The target was a helix-turn-helix domain containing protein.

Target sequence: MKTQTSQNERILRHLRTAGSITWVEASDSYGVRSLTRRIRDLRDLGHQIIAETKAHKVTGQRYVRYHLVESPAQRAAA

Starting nanobody sequence: QVQLQESGGGLVQPGGSLRLSCIASGRTDSISIIGWFRQVPGKERTFVSGIMLKNDSTYYVNSVKGRFTISRDRAKNTVYLQMNSLKPEDTAVYYCAAADSNLDLMYWGQGTQVTVSS

Predicted complex (target, then binder):
Amino acid sequence: MKTQTSQNERILRHLRTAGSITWVEASDSYGVRSLTRRIRDLRDLGHQIIAETKAHKVTGQRYVRYHLVESPAQRAAA
Amino acid sequence: QVQLQESGGGLVQPGGSLRLSCIASGRTDSISIIGWFRQVPGKERTFVSGIMLKNDSTYYVNSVKGRFTISRDRAKNTVYLQMNSLKPEDTAVYYCAAADSNLDLMYWGQGTQVTVSS
């Protein structure tokens, strides 16, 4: 019954379906407030997640899009 | 400082094949993964395939599995994407990309257009 585990599962499901996620998408779709921590949790479980750092064209503010590169047939490492 | 140069894009009919090449040059000792992303106008770049340089483990997005094969030639510092059974939905600009040991995408090529004409 851990909220972090449920959020990790939602983020992973999104990554498997859509291929990538940003913090805005995670917040808007799942109410996740700390995507960076969720990504760290998923990486610790063995999921290969690549970070694409982008700069907003107008403001220069940096944001990150995370991409899942894990094979769909690959079992979670333990 | 790594430079990535793609080639091999073009126009093909559905069911056709293309082979993309990505030549990596510069200081490549910190690169952990080289792979391919693709982008349709107005959409974000999406992962297609990658190869881990440490052990040659390969990764694919579901929609290309069984049709695309990533490989590399260590002597030429070149990564290839063999694209078979091409479909109109594979039409995109394909980018070579490289991630460092922290899995941060650090380098991108300029892109090569692949068009699958229906």

All structures were computed, and each effect on binding was judged from a predicted interface rather than measured.

## Variant 1

The first variant carried L103W/D104M/L105N (numbered sequentially along the chain). Predicted affinity worsened. In the starting design, which served as the reference, both CDR3 leucines lay against target I50 and formed backbone hydrogen bonds with target A51. The variant could not be placed reliably, so no single swap could be blamed.

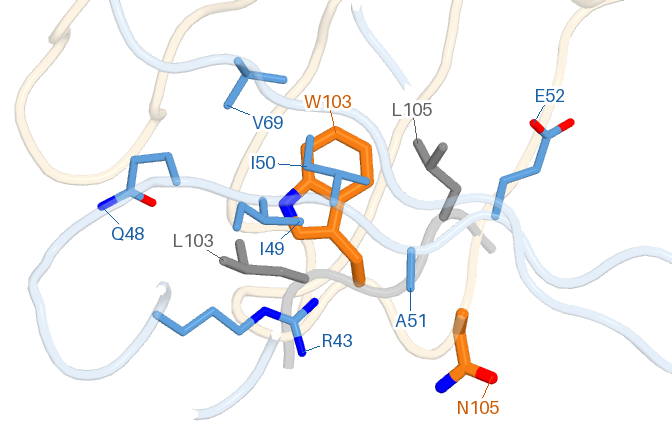
L103W/L105N overlaid on the reference pose, with old side chains gray, new ones orange, and target residues, including I50, A51 and E52, blue. The close-ups each come from a single predicted structure, whose polar contacts are dashed; the text goes by what most predictions agree on, which may be fewer bonds.

## Variant 2

Following I33E/L105K, predicted binding was reduced. I33 in CDR1 had grazed target I50, while L105 had covered I50, A51 and E52. No dependable pose emerged, but two new charges probably suited the nonpolar I50 poorly.

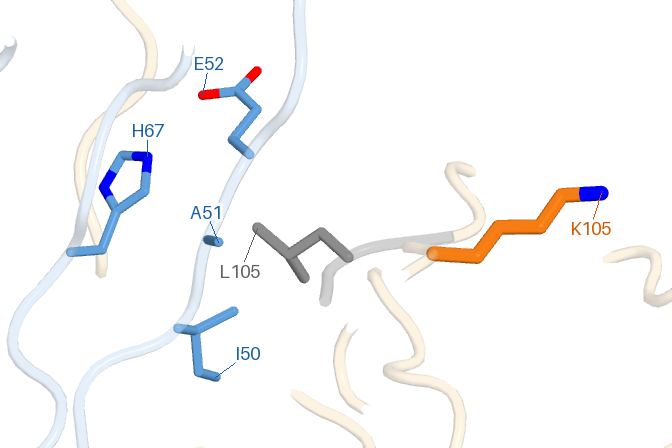
L105K overlaid on the reference pose near target I50 and E52.

## Variant 3

Once I33Y/N102D/L105W was introduced, the nanobody became a weaker binder in the prediction. Of the replaced residues, only L105 had made substantial contact. Tryptophan may have been too bulky there, although the new pose was uncertain.

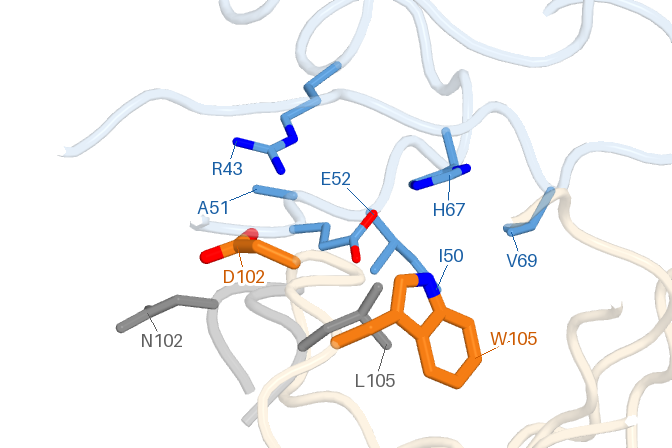
N102D/L105W superimposed on the reference near target R43 and I50.

## Variant 4

Against the target, Y59H/N102M/L103V made for a worse predicted binder. Y59 in CDR2 had rested on target Q48, V69 and E70, and L103 on I50. Smaller side chains may have left both patches less covered, but the new contacts were unresolved.

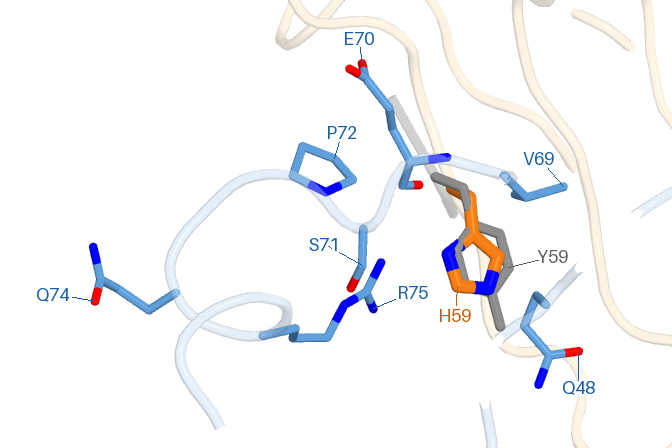
Y59H beside target Q48, V69 and E70.

## Variant 5

When the binder took on A99R/L105F, the result was a predicted loss of binding, without a trustworthy pose. A99 had only brushed target I50, which L105 also contacted. Enlarging both residues may have crowded that spot.

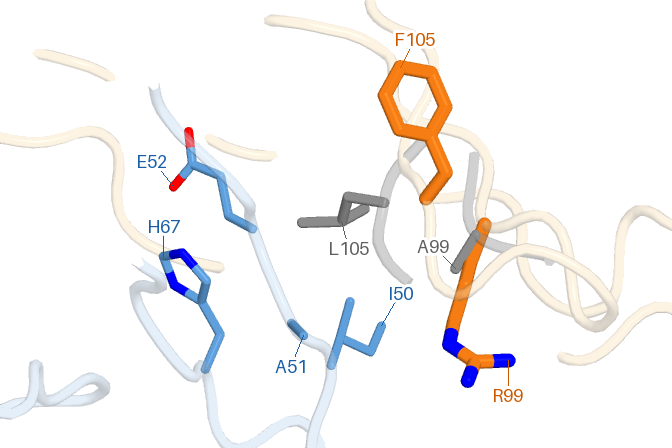
A99R/L105F overlaid on the reference pose near target I50 and H67.

## Variant 6

Bearing L103I/L105E, the binder was predicted to bind less strongly. Its placement was unclear, but L105 had touched target E52, so a glutamate there may have traded nonpolar packing for charge repulsion.

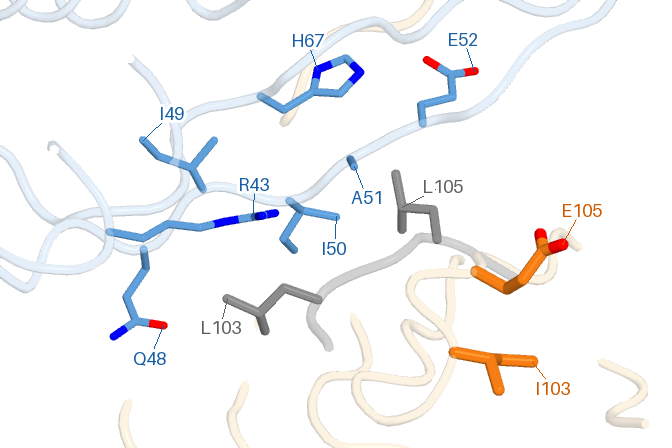
L103I/L105E superimposed on the reference near target I50 and E52.

## Variant 7

Next came I33A/L103N/D104P. Computed affinity fell, and the pose was unsettled. Asparagine removed a nonpolar partner of target I50, while proline may have distorted the CDR3 backbone where it had paired with target A51.

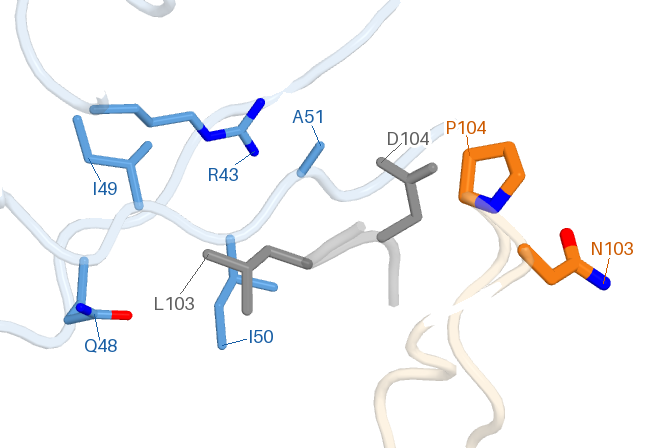
L103N/D104P overlaid on the reference pose near target I50 and A51.

## Variant 8

Following D104L/L105H, modelled binding was reduced. D104 had scarcely reached target A51, whereas L105 had spanned I50 to E52. Losing that leucine seemed the likelier cause, though there was no reliable pose to support this.

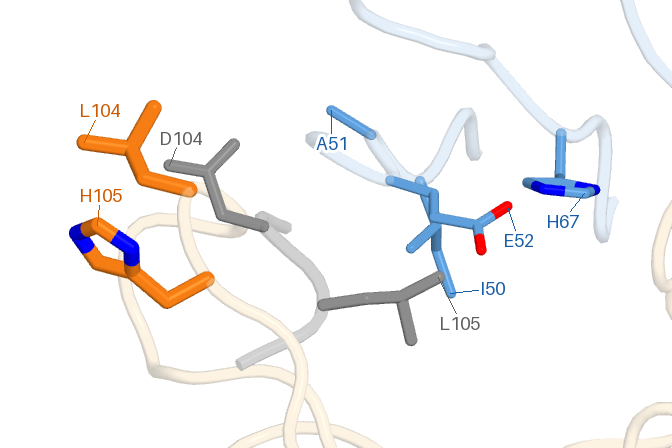
D104L/L105H superimposed on the reference near target A51 and E52.

## Variant 9

Once I33S/Y59R/L103T was introduced, the nanobody became a weaker predicted binder, with no clear placement. All three swaps put more polar residues around target I50 and V69, plausibly a poor match for those hydrocarbon side chains.

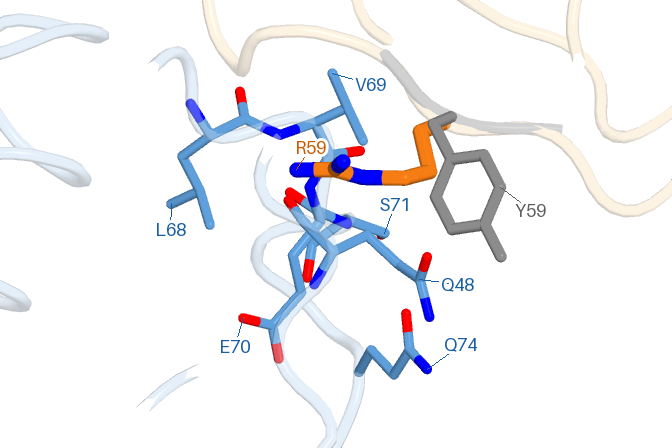
Y59R overlaid on the reference pose near target Q48, V69 and E70.

## Variant 10

Against the target, A99G/L103V/D104E made for a worse computed binder, so the starting design remained the reference. Shortening A99 and L103 may have exposed target I50, but the pose was too uncertain to tell.

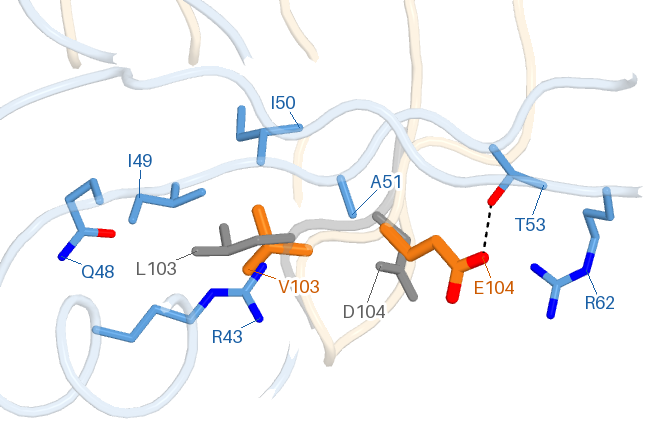
L103V/D104E beside target I50, A51 and T53.

## Variant 11

When the binder took on D104T/M106R, the result was a predicted improvement, and this variant became the reference. T104 grazed target A51, as the aspartate had, and also brushed T53. Neither residue at binder position 106 made a lasting contact. The pair made CDR3 more positive, but the contacts did not explain the gain.

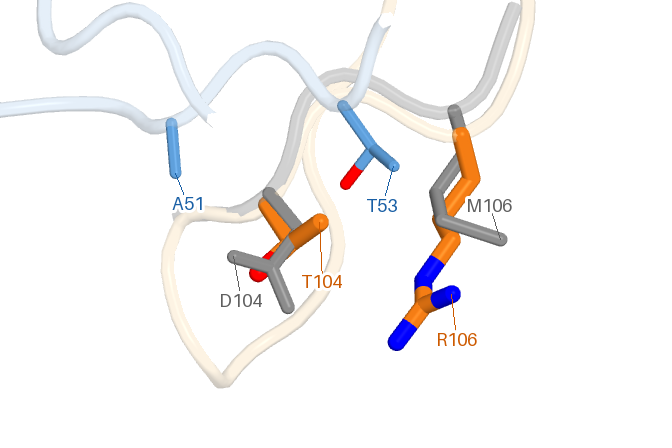
D104T/M106R with target A51 and T53.

## Variant 12

Bearing I33F/L105I, the binder was predicted to bind more strongly, and both swaps were carried forward. Where I33 had hardly reached target I50, F33 pressed against both I50 and V69. I105 kept the I50 contact and the backbone bond to target A51, but no longer packed against A51 or E52. Elsewhere, binder M52 met target Q48, and binder F37 lost a contact with I50.

An aromatic ring bridging two nonpolar side chains offered a plausible explanation, although neither swap was tested alone.

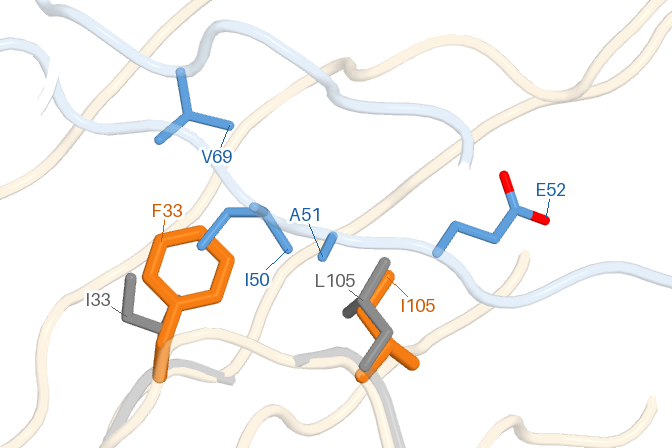
I33F/L105I beside target I50, A51, E52 and V69.

## Variant 13

The next variant combined S57A/L103W/T104N. Predicted affinity improved, making it the reference. W103 retained leucine's contacts and extended to target Q48 and V69. N104 only skimmed target A51, and binder position 57 had no consistent contact before or after. Binder A99 and I105 gained packing against target I50 and A51, respectively, while binder M52 lost Q48 and Y59 lost E70.

The broad indole ring may have helped by covering more surface. L103W had also appeared in variant 1, which suggested that its value depended on the residues around it.

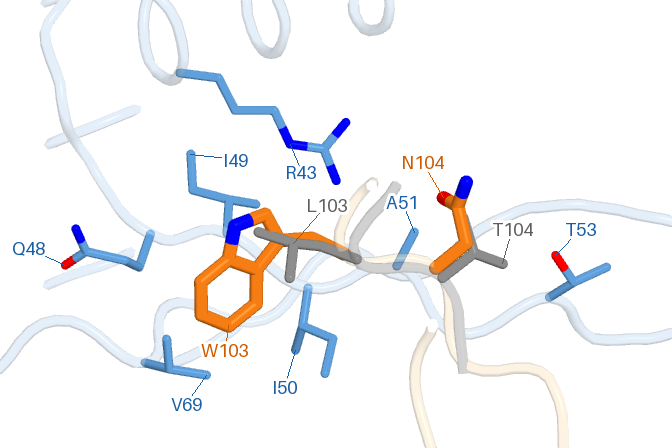
L103W/T104N beside target Q48, I50, A51 and V69.

## Variant 14

Following K54R/N102A, predicted binding was essentially unaltered, and the reference stood. Binder position 54 held no stable contact either way, and A102 grazed target R43 as asparagine had. A hydrogen bond from binder K65 to target S71 disappeared at little apparent cost.

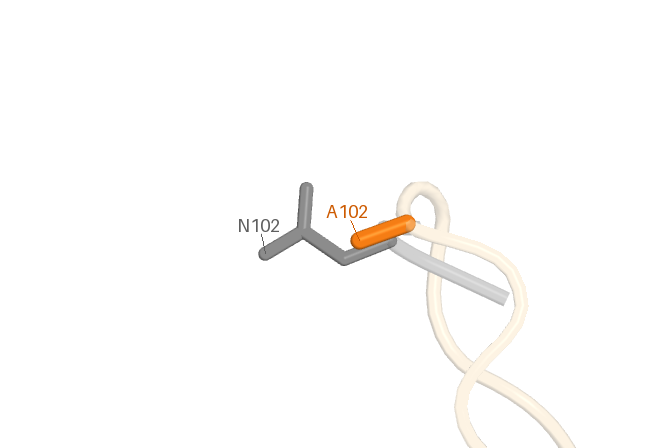
N102A, with no target residue near enough to draw.

## Variant 15

Once M52R/W103D/N104T was introduced, the nanobody became a tighter predicted binder and the new reference. R52 hydrogen-bonded to target Q48, where methionine had lacked a steady partner. D103 gave up tryptophan's reach to Q48 and V69, but kept the I50 and A51 contacts and added a backbone hydrogen bond to target R43. T104 settled against A51 as binder I105 lost that packing.

Polar contacts may have outweighed the lost ring, with aspartate's charge perhaps suiting the nearby R43, but the three contributions could not be separated.

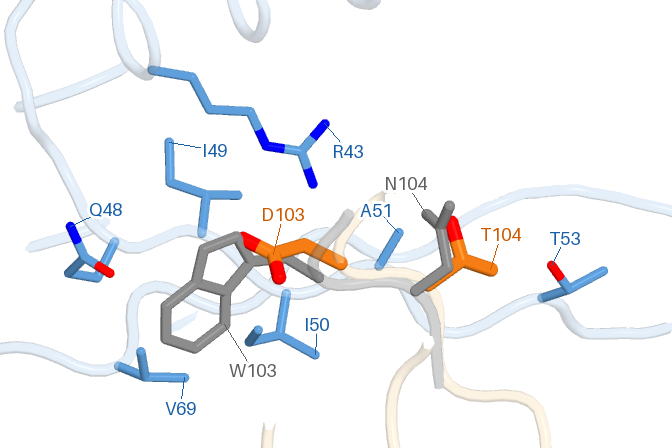
W103D/N104T beside target R43, Q48, I50 and A51.

## Variant 16

Against the target, F33S/I105M made for a far worse predicted binder and was not kept. In the reference, F33 bridged target I50 and V69, while I105 lay against I50 and E52. No credible pose remained. Serine was probably too small to replace the ring, and flexible methionine may have fitted less snugly than isoleucine.

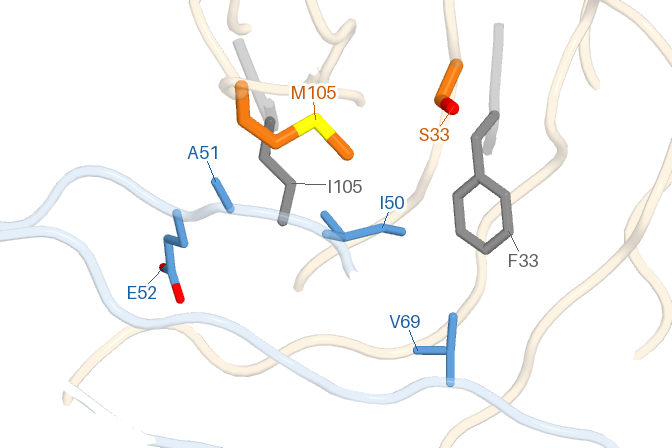
F33S/I105M beside target I50, E52 and V69.

## Variant 17

When the binder took on T58N/D103L/T104L, the result was a large predicted loss of binding, and the reference stayed. Both leucines preserved their predecessors' contacts, including the backbone bonds to target R43 and A51, and N58 lost only a faint touch on target Q74. The contacts therefore did not explain the drop, though removing a negative charge near R43 may have contributed.

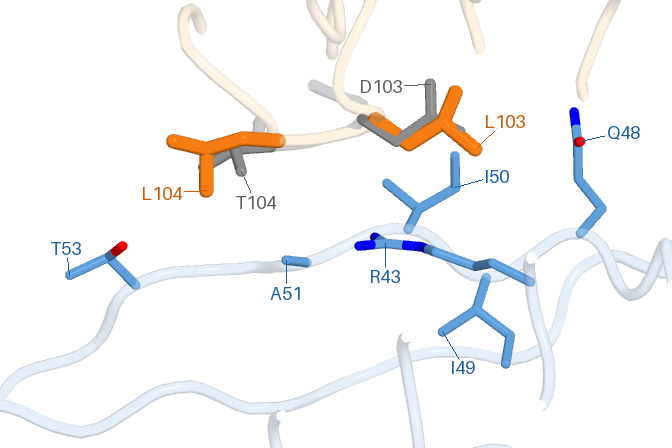
D103L/T104L beside target R43, I50 and A51.

## What the predictions favored

The best design was variant 15, which differed from the start by I33F/M52R/S57A/L103D/D104T/L105I/M106R. It was predicted to bind far better than the starting nanobody, with moderate confidence in its modelled interface.

Final sequence: QVQLQESGGGLVQPGGSLRLSCIASGRTDSISFIGWFRQVPGKERTFVSGIRLKNDATYYVNSVKGRFTISRDRAKNTVYLQMNSLKPEDTAVYYCAAADSNDTIRYWGQGTQVTVSS

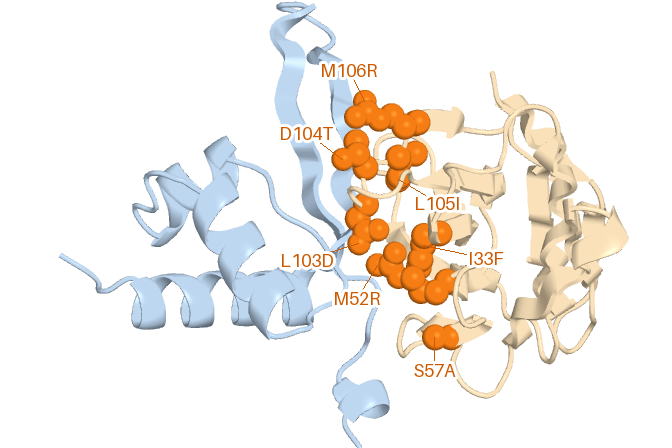
The final complex, with the target pale blue, the binder pale orange and side chains changed from the start as orange spheres.

The predictions favored nonpolar cover for target I50 and V69, supplied by aromatic F33, F47 and Y59, a small A99 and an aliphatic I105. Binder positions 103 and 105 paired with the backbone of target A51. Around this core, the preferred combination was arginine at 52 for target Q48, aspartate at 103 near R43, and threonine at 104 against A51.

The framework supplied contacts that no swap tested: salt bridges from binder E44 to target K54 and R65 and from binder R45 to target E52, with binder F37 on target H67 and W108 on E52.

The predictions disfavored variants with charged, polar or aromatic residues or methionine at binder position 105, small or acidic residues at 33, or replacements for Y59 or A99. Because every variant combined swaps, these preferences were firmer for combinations than for any single residue.